# Fitting a minibinder to a tick histamine-binding protein

How can a small helical protein cover exposed hydrophobic side chains while accommodating the charges beside them? That was the problem at this site on the male-specific histamine-binding salivary protein of Rhipicephalus appendiculatus, where aromatic rings lay among lysines and aspartates.

The target sequence: NPTWANEAKLGSYQDAWKSLQQDQNKRYYLAQATQTTDGVWGEEFTCVSVTAEKIGKKKLNATILYKNKHLTDLKESHETITVWKAYDYTTENGIKYETQGTRTQTFEDVFVFSDYKNCDVIFVPKERGSDEGDYELWVSEDKIDKIPDCCKFTMAYFAQQQEKTVRNVYTDSSCKPAPAQN

The starting binder, 68 residues long: SVDDPADDLLSLSELFLKYVRVLKEEDTKDPDVPKKLKSLRKKMLKKLKEAGDPEDQGFIDLLELLLD

Structure prediction before any mutation:
């Protein structure tokens, strides 16, 4: 198991549904990541953000905005998100979603640390149950222009353990969607 | 030095910036580098406990786990 997969010590900061409920009504940005390519967001993805709407018991519809090396404008994708238990936890410490299209792929990500207010650090395993993978730092719209040091420290620490390079995915204010017109 | 007493005068933000600089610029295969990083984590933990902000409890718990 990864060093952060310790329910007795960190489980109270790893409750996936609690974090997702805090994220409702706010946009979260993918501030930093260790991977450069995603099966949904594409190559050299940037400007990734999410808003979500509850559609059932522990189930959300997520609307994701993103750019990549082939896009000049924000593109939308849609995911249904549920929660799951990783590393023999007794509470749900992960999120699960399936890609839409002609081939369905299941992704099962795990919470490393959430402060339930400003940021989440997420582990994206190479395959289910792997100790190897990538890390992501997700930050509330309220803090994306001045990310708290705790959030950045946590991301930097675990990325280094896997000898992974942290890159900025939120690049500038062009990542923010235009305000709604009335 | 691995444990630099001048670092006790740094703010939490300055300690974090130094931590990131060490990660980026120094060779982590040098056995002094992991010791320096651990010393910085101990000082971060001390600053957080001295500040006493209840919103920092998650960060405190994380740092305590990482010091084992």
């Amino acid at each position: 198991n990864p060093t952060w997969a310790n329910e007795a010590k960190l489980g109270s900061y790893q409750d996936a549904w609690k974090s997702l409920q805090q994220d409702q009504n706010k946009r979260y940005y993918l501030a930093q990541a260790t991977q450069t390519t995603d099966g949904v967001w594409g190559e050299e993805f940037t400007c990734v953000s999410v808003t979500a709407e509850k559609i059932g018991k522990k189930k959300l519809n997520a609307t994701i905005l993103y750019k990549n090396k082939h896009l000049t404008d924000l593109k939308e994708s849609h995911e249904t998100i549920t929660v799951w238990k990783a590393y023999d936890y007794t509470t749900e410490n992960g999120i699960k979603y399936e890609t839409q299209g002609t081939r369905t792929q299941t992704f099962e990500d795990v919470f490393v640390f959430s402060d339930y207010k400003n940021c989440d650090v997420i582990f994206v395993p190479k395959e289910r149950g792997s100790d190897e993978g990538d890390y992501e730092l997700w930050v509330s719209e309220d803090k994306i222009d001045k990310i708290p040091d705790c959030c950045k420290f946590t991301m930097a620490y675990f990325a280094q353990q896997q000898e992974k390079t942290v890159r900025n995915v939120y690049t500038d204010s062009s990542c923010k969607p235009a305000p709604a017109q009335n | 030095s691995v444990d630099d007493p001048a670092d006790d005068l740094l703010s939490l933000s300055e300690l974090f910036l130094k931590y990131v600089r060490v990660l980026k610029e120094e060779d982590t295969k040098d056995p002094d580098v992991p010791k320096k990083l651990k010393s910085l984590r101990k000082k971060m933990l001390k600053k957080l406990k001295e500040a006493g902000d209840p919103e920092d409890q998650g960060f405190i718990d994380l740092l305590e786990l990482l010091l084992d």

All structures and binding effects here were estimated by computation, and experiments would be needed to confirm them. Each trial was compared with the reference, the best design up to that point. Edited residues always belong to the binder, and the residues they touch belong to the target.

## Trial 1

We begin in binder helix 4 with Leu65 to Phe. The leucine had rested against the target's Lys9 and Leu10. The edit was predicted to be advantageous, and this design became the reference. The ring kept both partners and reached Thr3, Trp4 and Asn6, so the benefit probably came from covering more of the target's N-terminal region.

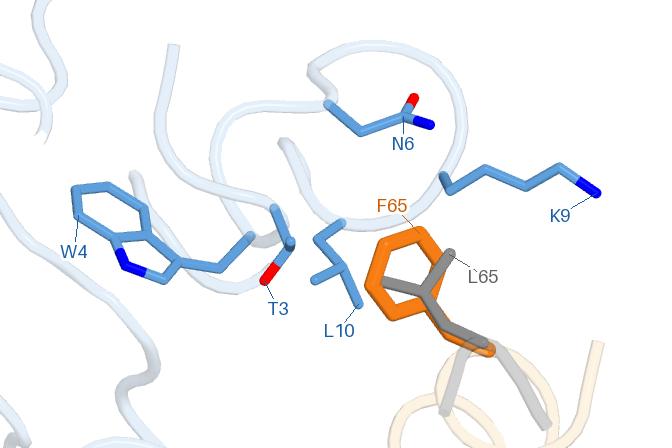
Leu65 to Phe, with the old side chain in gray, the new in orange, and target Thr3, Trp4, Asn6, Lys9 and Leu10 in blue. In every panel, a dashed line is a polar contact in that particular model; the text goes by what most predictions agree on, which may be fewer bonds.

## Trial 2

Next came Phe16 to Tyr and Tyr19 to Trp in helix 2, with Asp61 to Trp in helix 4. Phe16 had touched Asp149, Cys150 and Phe153, Tyr19 had touched Phe153, and Asp61 had hydrogen-bonded to target Tyr13. The predicted effect was negative, so the reference stood. Tyr16 exchanged Cys150 for Lys152, and Trp19 added Ala156 and Tyr157. Trp61 bonded to the Lys9 backbone instead, perhaps a poor substitute for the original bond.

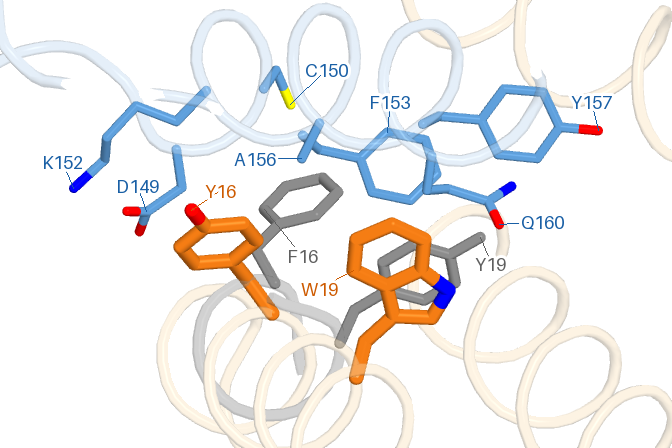
Phe16 to Tyr and Tyr19 to Trp, with target Asp149, Lys152, Phe153 and Tyr157.

## Trial 3

This trial combined Phe16 to Leu, Phe59 to Trp and Phe65 to Glu. Phe59, in helix 4, had lain against Phe113, Asp115 and Cys150. The set was predicted to be damaging and was dropped. Although Trp59 reached further and Glu65 formed a salt bridge with Lys9, position 65 lost Thr3 and Trp4, and Leu16 lost Cys150. An exposed charge pair may not have repaid that packing.

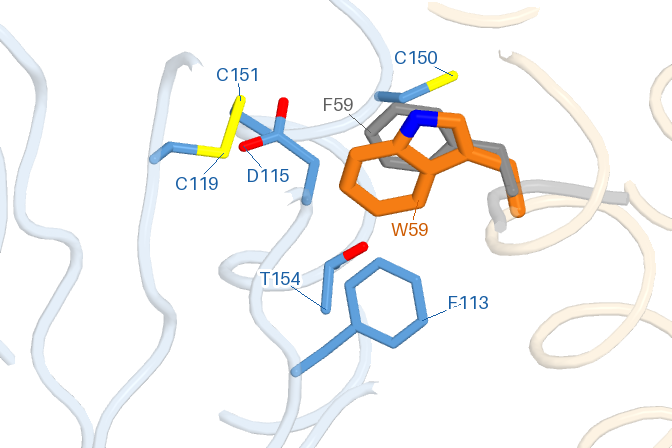
Phe59 to Trp, with target Phe113, Asp115, Cys119, Cys150 and Cys151.

## Trial 4

Phe16 to His and Tyr19 to Ile changed neighbors of target Phe153, while Gly58 to Val added a side chain where helix 4 only grazed Tyr13 and Phe113. The predicted effect was strongly negative, and none was kept. Val58 met those residues and Asp115, while binder Phe59 lost Phe113 and Asp115, suggesting competition for space. His16 also gave up Asp149 and Cys150, so the blame could be shared.

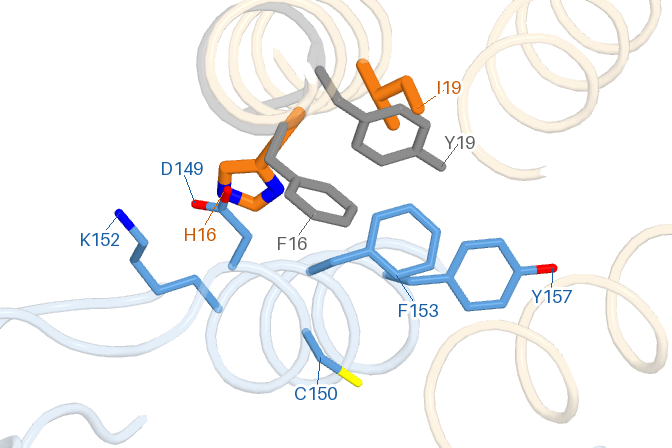
Phe16 to His and Tyr19 to Ile, with target Asp149, Cys150, Lys152 and Phe153.

## Trial 5

The edits were Ser13 to Tyr in helix 2, Met44 to Val in helix 3, and Phe65 to Val. Ser13 had hydrogen-bonded to Asp149, and Met44 had touched Phe153. Together they were predicted to be severely damaging, leaving the reference in place. The new tyrosine bonded to Lys152, but Val44 had no steady partner and Val65 kept only Lys9 and Leu10. Shortening both hydrophobic side chains plausibly cost too much coverage.

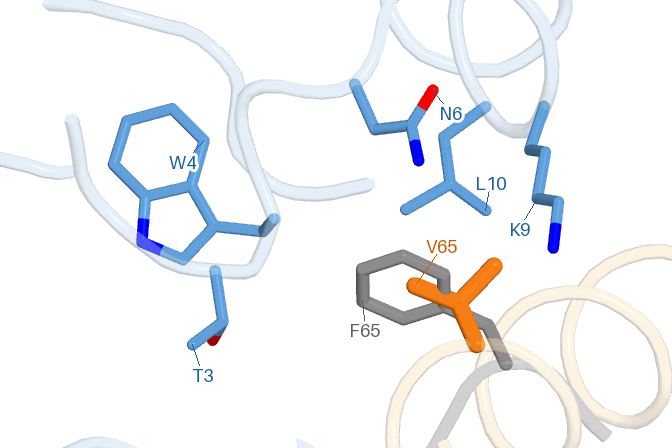
Phe65 to Val, with target Thr3, Trp4, Asn6, Lys9 and Leu10.

## Trial 6

Here Val20 to Phe joined Arg41 to Trp and Phe65 to His. Val20, in helix 2, had brushed Ala156, and Arg41, in helix 3, had lain on Phe153 and Tyr157. The combination was predicted to be tolerated, without displacing the reference. Phe20 engaged Phe153, Ala156 and Tyr157, Trp41 kept the arginine's partners, and His65 bonded to the Thr3 backbone but lost Trp4. Gains and losses may have cancelled.

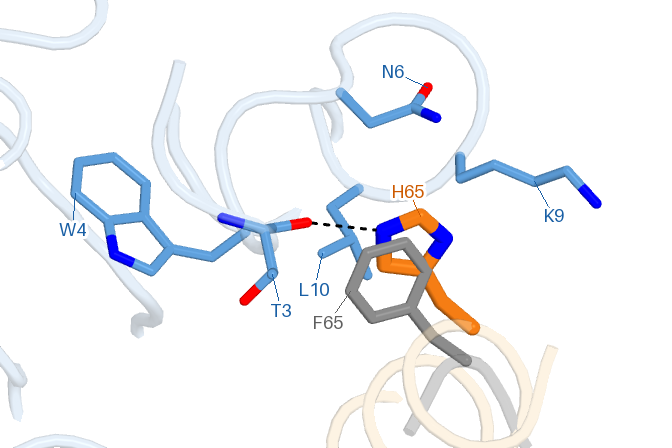
Phe65 to His, with target Thr3, Trp4, Asn6, Lys9 and Leu10.

## Trial 7

Three leucines changed: Leu12 to Val, Leu17 to Asp and Leu62 to Ile. The first two, in helix 2, had no lasting target contact, while Leu62, in helix 4, had touched Leu10, Phe113, Thr154 and Phe158. The predicted effect was positive, and all three were carried forward. Ile62 traded Thr154 and Phe158 for Phe153, which binder Phe59 also picked up. Val12 and Asp17 still lacked partners, so the contacts offered no clear explanation.

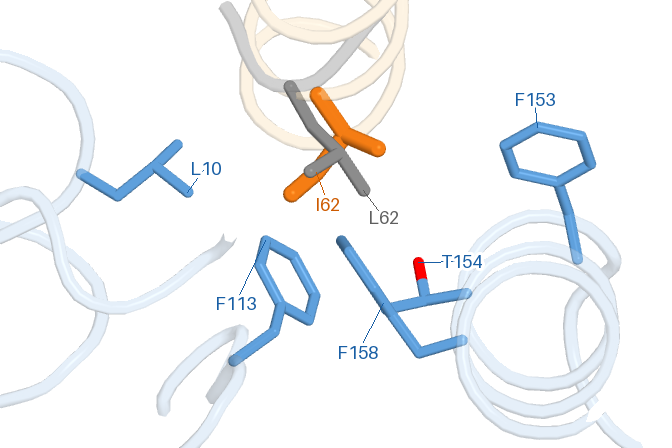
Leu62 to Ile, with target Leu10, Phe113, Phe153, Thr154 and Phe158.

## Trial 8

Ser13 to Tyr, Gly58 to Ile and Phe65 to Tyr enlarged residues facing Asp149, Phe113 and the target's N-terminal region, respectively. This variant was predicted to be highly damaging and was set aside. Ile58 pressed on target Tyr13 and Phe113, and Tyr65 gained hydrogen bonds but lost Trp4 and Leu10. The whole binder shifted, its Tyr19 and Arg41 leaving Phe153, possibly to accommodate the added bulk.

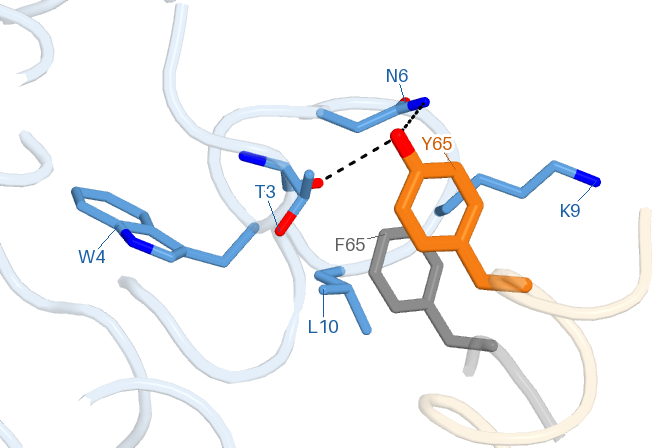
Phe65 to Tyr, with target Thr3, Trp4, Asn6, Lys9 and Leu10.

## Trial 9

Gly58 to Ile now came with Tyr19 to Trp, beside Phe153, and Asp61 to Leu, at the hydrogen bond to target Tyr13. The predicted effect was strongly negative, and the reference held. Trp19 and Ile58 both gained contacts, but leucine could not make that bond, and binder Glu55 lost its salt bridge to Lys117. Crowding and lost polar pairing were both plausible causes.

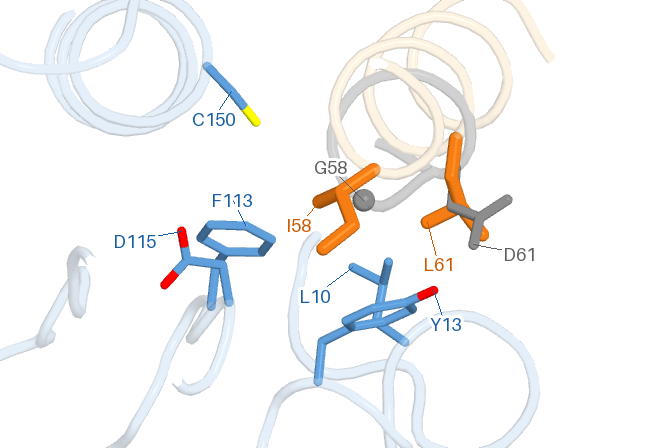
Gly58 to Ile and Asp61 to Leu, with target Tyr13, Phe113 and Asp115.

## Trial 10

The next set was Phe16 to Val, Leu23 to Ile and Ile62 to Thr. In helix 2, Phe16 had touched Lys152 and Phe153, and Leu23 had touched Gln160; Ile62 had met Leu10, Phe113 and Phe153. Predicted to be advantageous, the set entered the reference. Val16 kept both partners, Ile23 added Ala156, and Thr62 made only glancing contact. Binder Asp17 now formed a salt bridge with Lys152, so helix 2 may have settled more favorably, though no single edit could be credited.

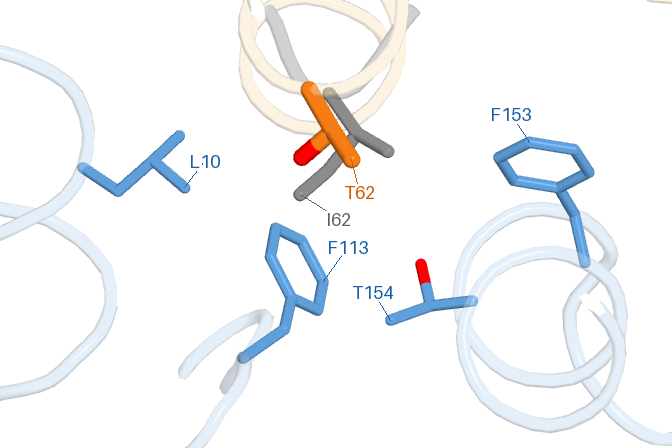
Ile62 to Thr, with target Leu10, Phe113, Phe153 and Thr154.

## Trial 11

Val20 to Ile added one carbon to a side chain resting on Lys152. The predicted effect was neutral, and valine stayed. Isoleucine also reached Ala156, but binder Tyr19 lost Tyr157, which may have made it an even exchange.

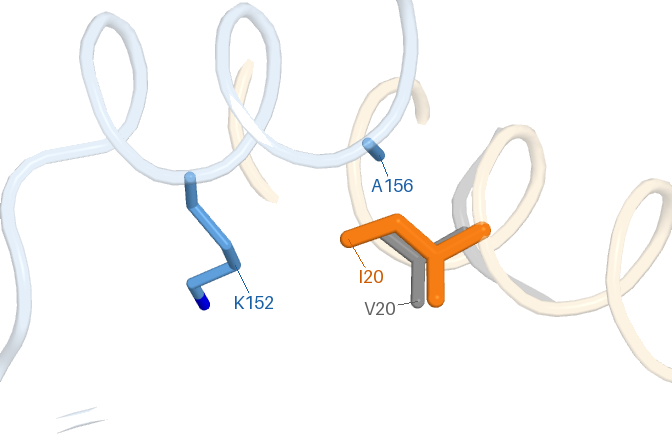
Val20 to Ile, with target Lys152 and Ala156.

## Trial 12

Ser13 to Asn and Val20 to Trp altered the partners of Asp149 and Lys152, while Thr62 to Gly removed a lightly engaged side chain. These edits were predicted to be tolerated but were not adopted. Asn13 preserved the hydrogen bond, and Trp20 bonded to the Lys152 backbone and spread over Met155, Ala156 and Val166. Either that surface offered little, or glycine's poor helix propensity offset it.

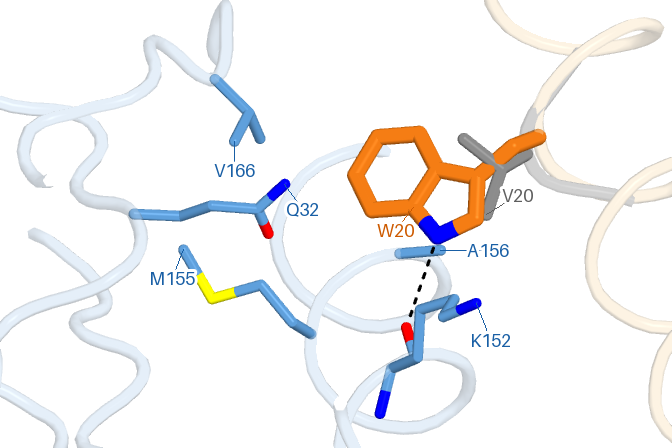
Val20 to Trp, with target Lys152, Met155, Ala156 and Val166.

## Trial 13

Arg21 to Lys, at a helix 2 position without steady contact, accompanied Thr62 to Ile and Phe65 to Val. Thr62 had skimmed the target, while Phe65 had covered Thr3, Asn6, Lys9 and Leu10. The predicted effect was negligible, and the reference remained. Val65 kept only Lys9 and Leu10, while Ile62 settled against Phe113 and Thr154, perhaps compensating. The ring at 65 therefore seemed dispensable in some settings.

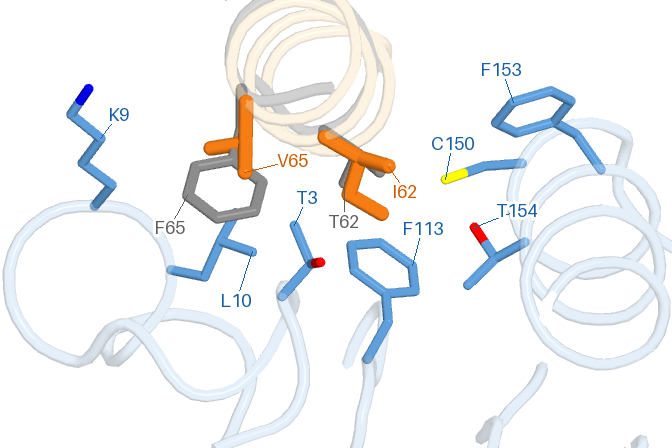
Phe65 to Val and Thr62 to Ile, with target Lys9, Leu10, Phe113 and Thr154.

## Trial 14

Leu66 to Ala trimmed a helix 4 residue that had touched Phe153, Tyr157 and Phe158. The edit was predicted to be tolerated, though leucine was retained. Alanine reached only Tyr157, but binder Thr62 gained Phe153, so neighbors may have made up the difference.

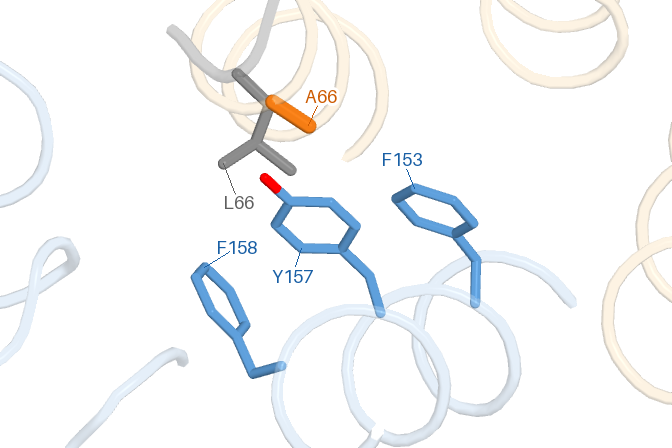
Leu66 to Ala, with target Phe153, Tyr157 and Phe158.

## Trial 15

Val12 to His, Asp61 to Met and Leu66 to Met came together. Val12 had grazed Asp149, Asp61 had bonded to target Tyr13, and Leu66 had lain among aromatic rings. The predicted effect was strongly negative, and the edits were discarded. His12 leaned on Asp149, and Met66 kept the leucine's partners. Met61 lost the hydrogen bond, a possible cause even though the backbone of binder Gly58 now bonded to that tyrosine.

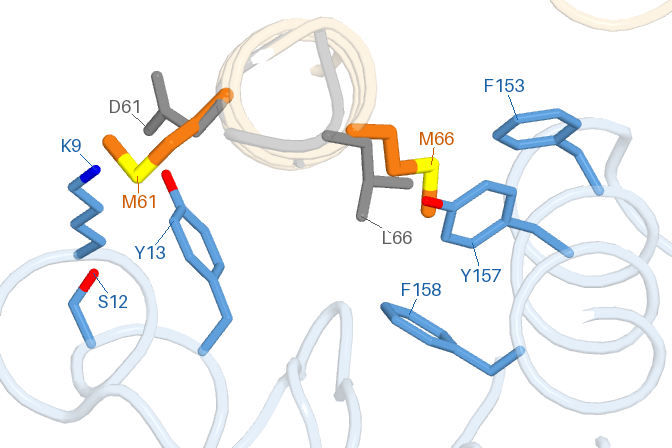
Leu66 to Met and Asp61 to Met, with target Tyr13, Phe153, Tyr157 and Phe158.

## Trial 16

Ser13 to Tyr, on its own, replaced the serine bonded to Asp149. It was predicted to be tolerated, leaving the reference unchanged. The ring lay against Asp149 without the hydrogen bond, suggesting that this bond was replaceable and that the losses in trials 5 and 8 depended on the accompanying edits or the earlier backgrounds.

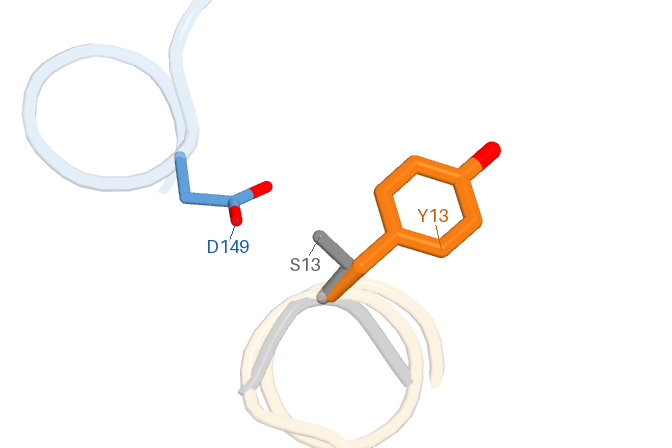
Ser13 to Tyr, with target Asp149.

## What the target wants from a binder

The best design was that of trial 10, predicted to be far better than the start. It differed by Val12, Val16, Asp17, Ile23, Thr62 and Phe65.

Its sequence: SVDDPADDLLSVSELVDKYVRVIKEEDTKDPDVPKKLKSLRKKMLKKLKEAGDPEDQGFIDTLEFLLD

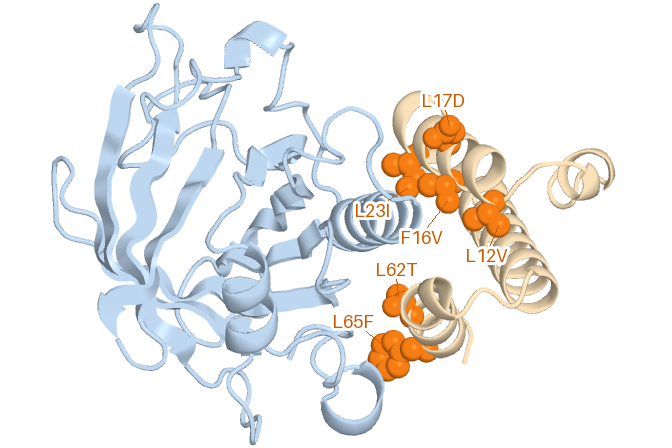
The final complex, with the target pale blue, the binder pale orange, and side chains that differ from the start as orange spheres.

The predictions favored nonpolar packing around target Phe153, supplied by binder Val16, Tyr19, Met44, Phe59, Leu63 and Leu66, with Arg41 alongside and Ile23 on nearby Ala156. For the target's N-terminal region they favored phenylalanine at 65, the only edit advantageous by itself. Acidic binder residues completed the interface, pairing Asp17 with Lys152, Glu55 with Lys117 and Asp61 with target Tyr13.

Binder positions 13, 20, 62 and 66 allowed some variety, and extra bulk at 20 brought no predicted gain. The predictions argued against branched side chains at 58, hydrophobic replacements for Asp61 and exchanging Tyr19, although each was tried only alongside other edits. They favored keeping glycine, aspartate and tyrosine at those positions over simply touching more of the target.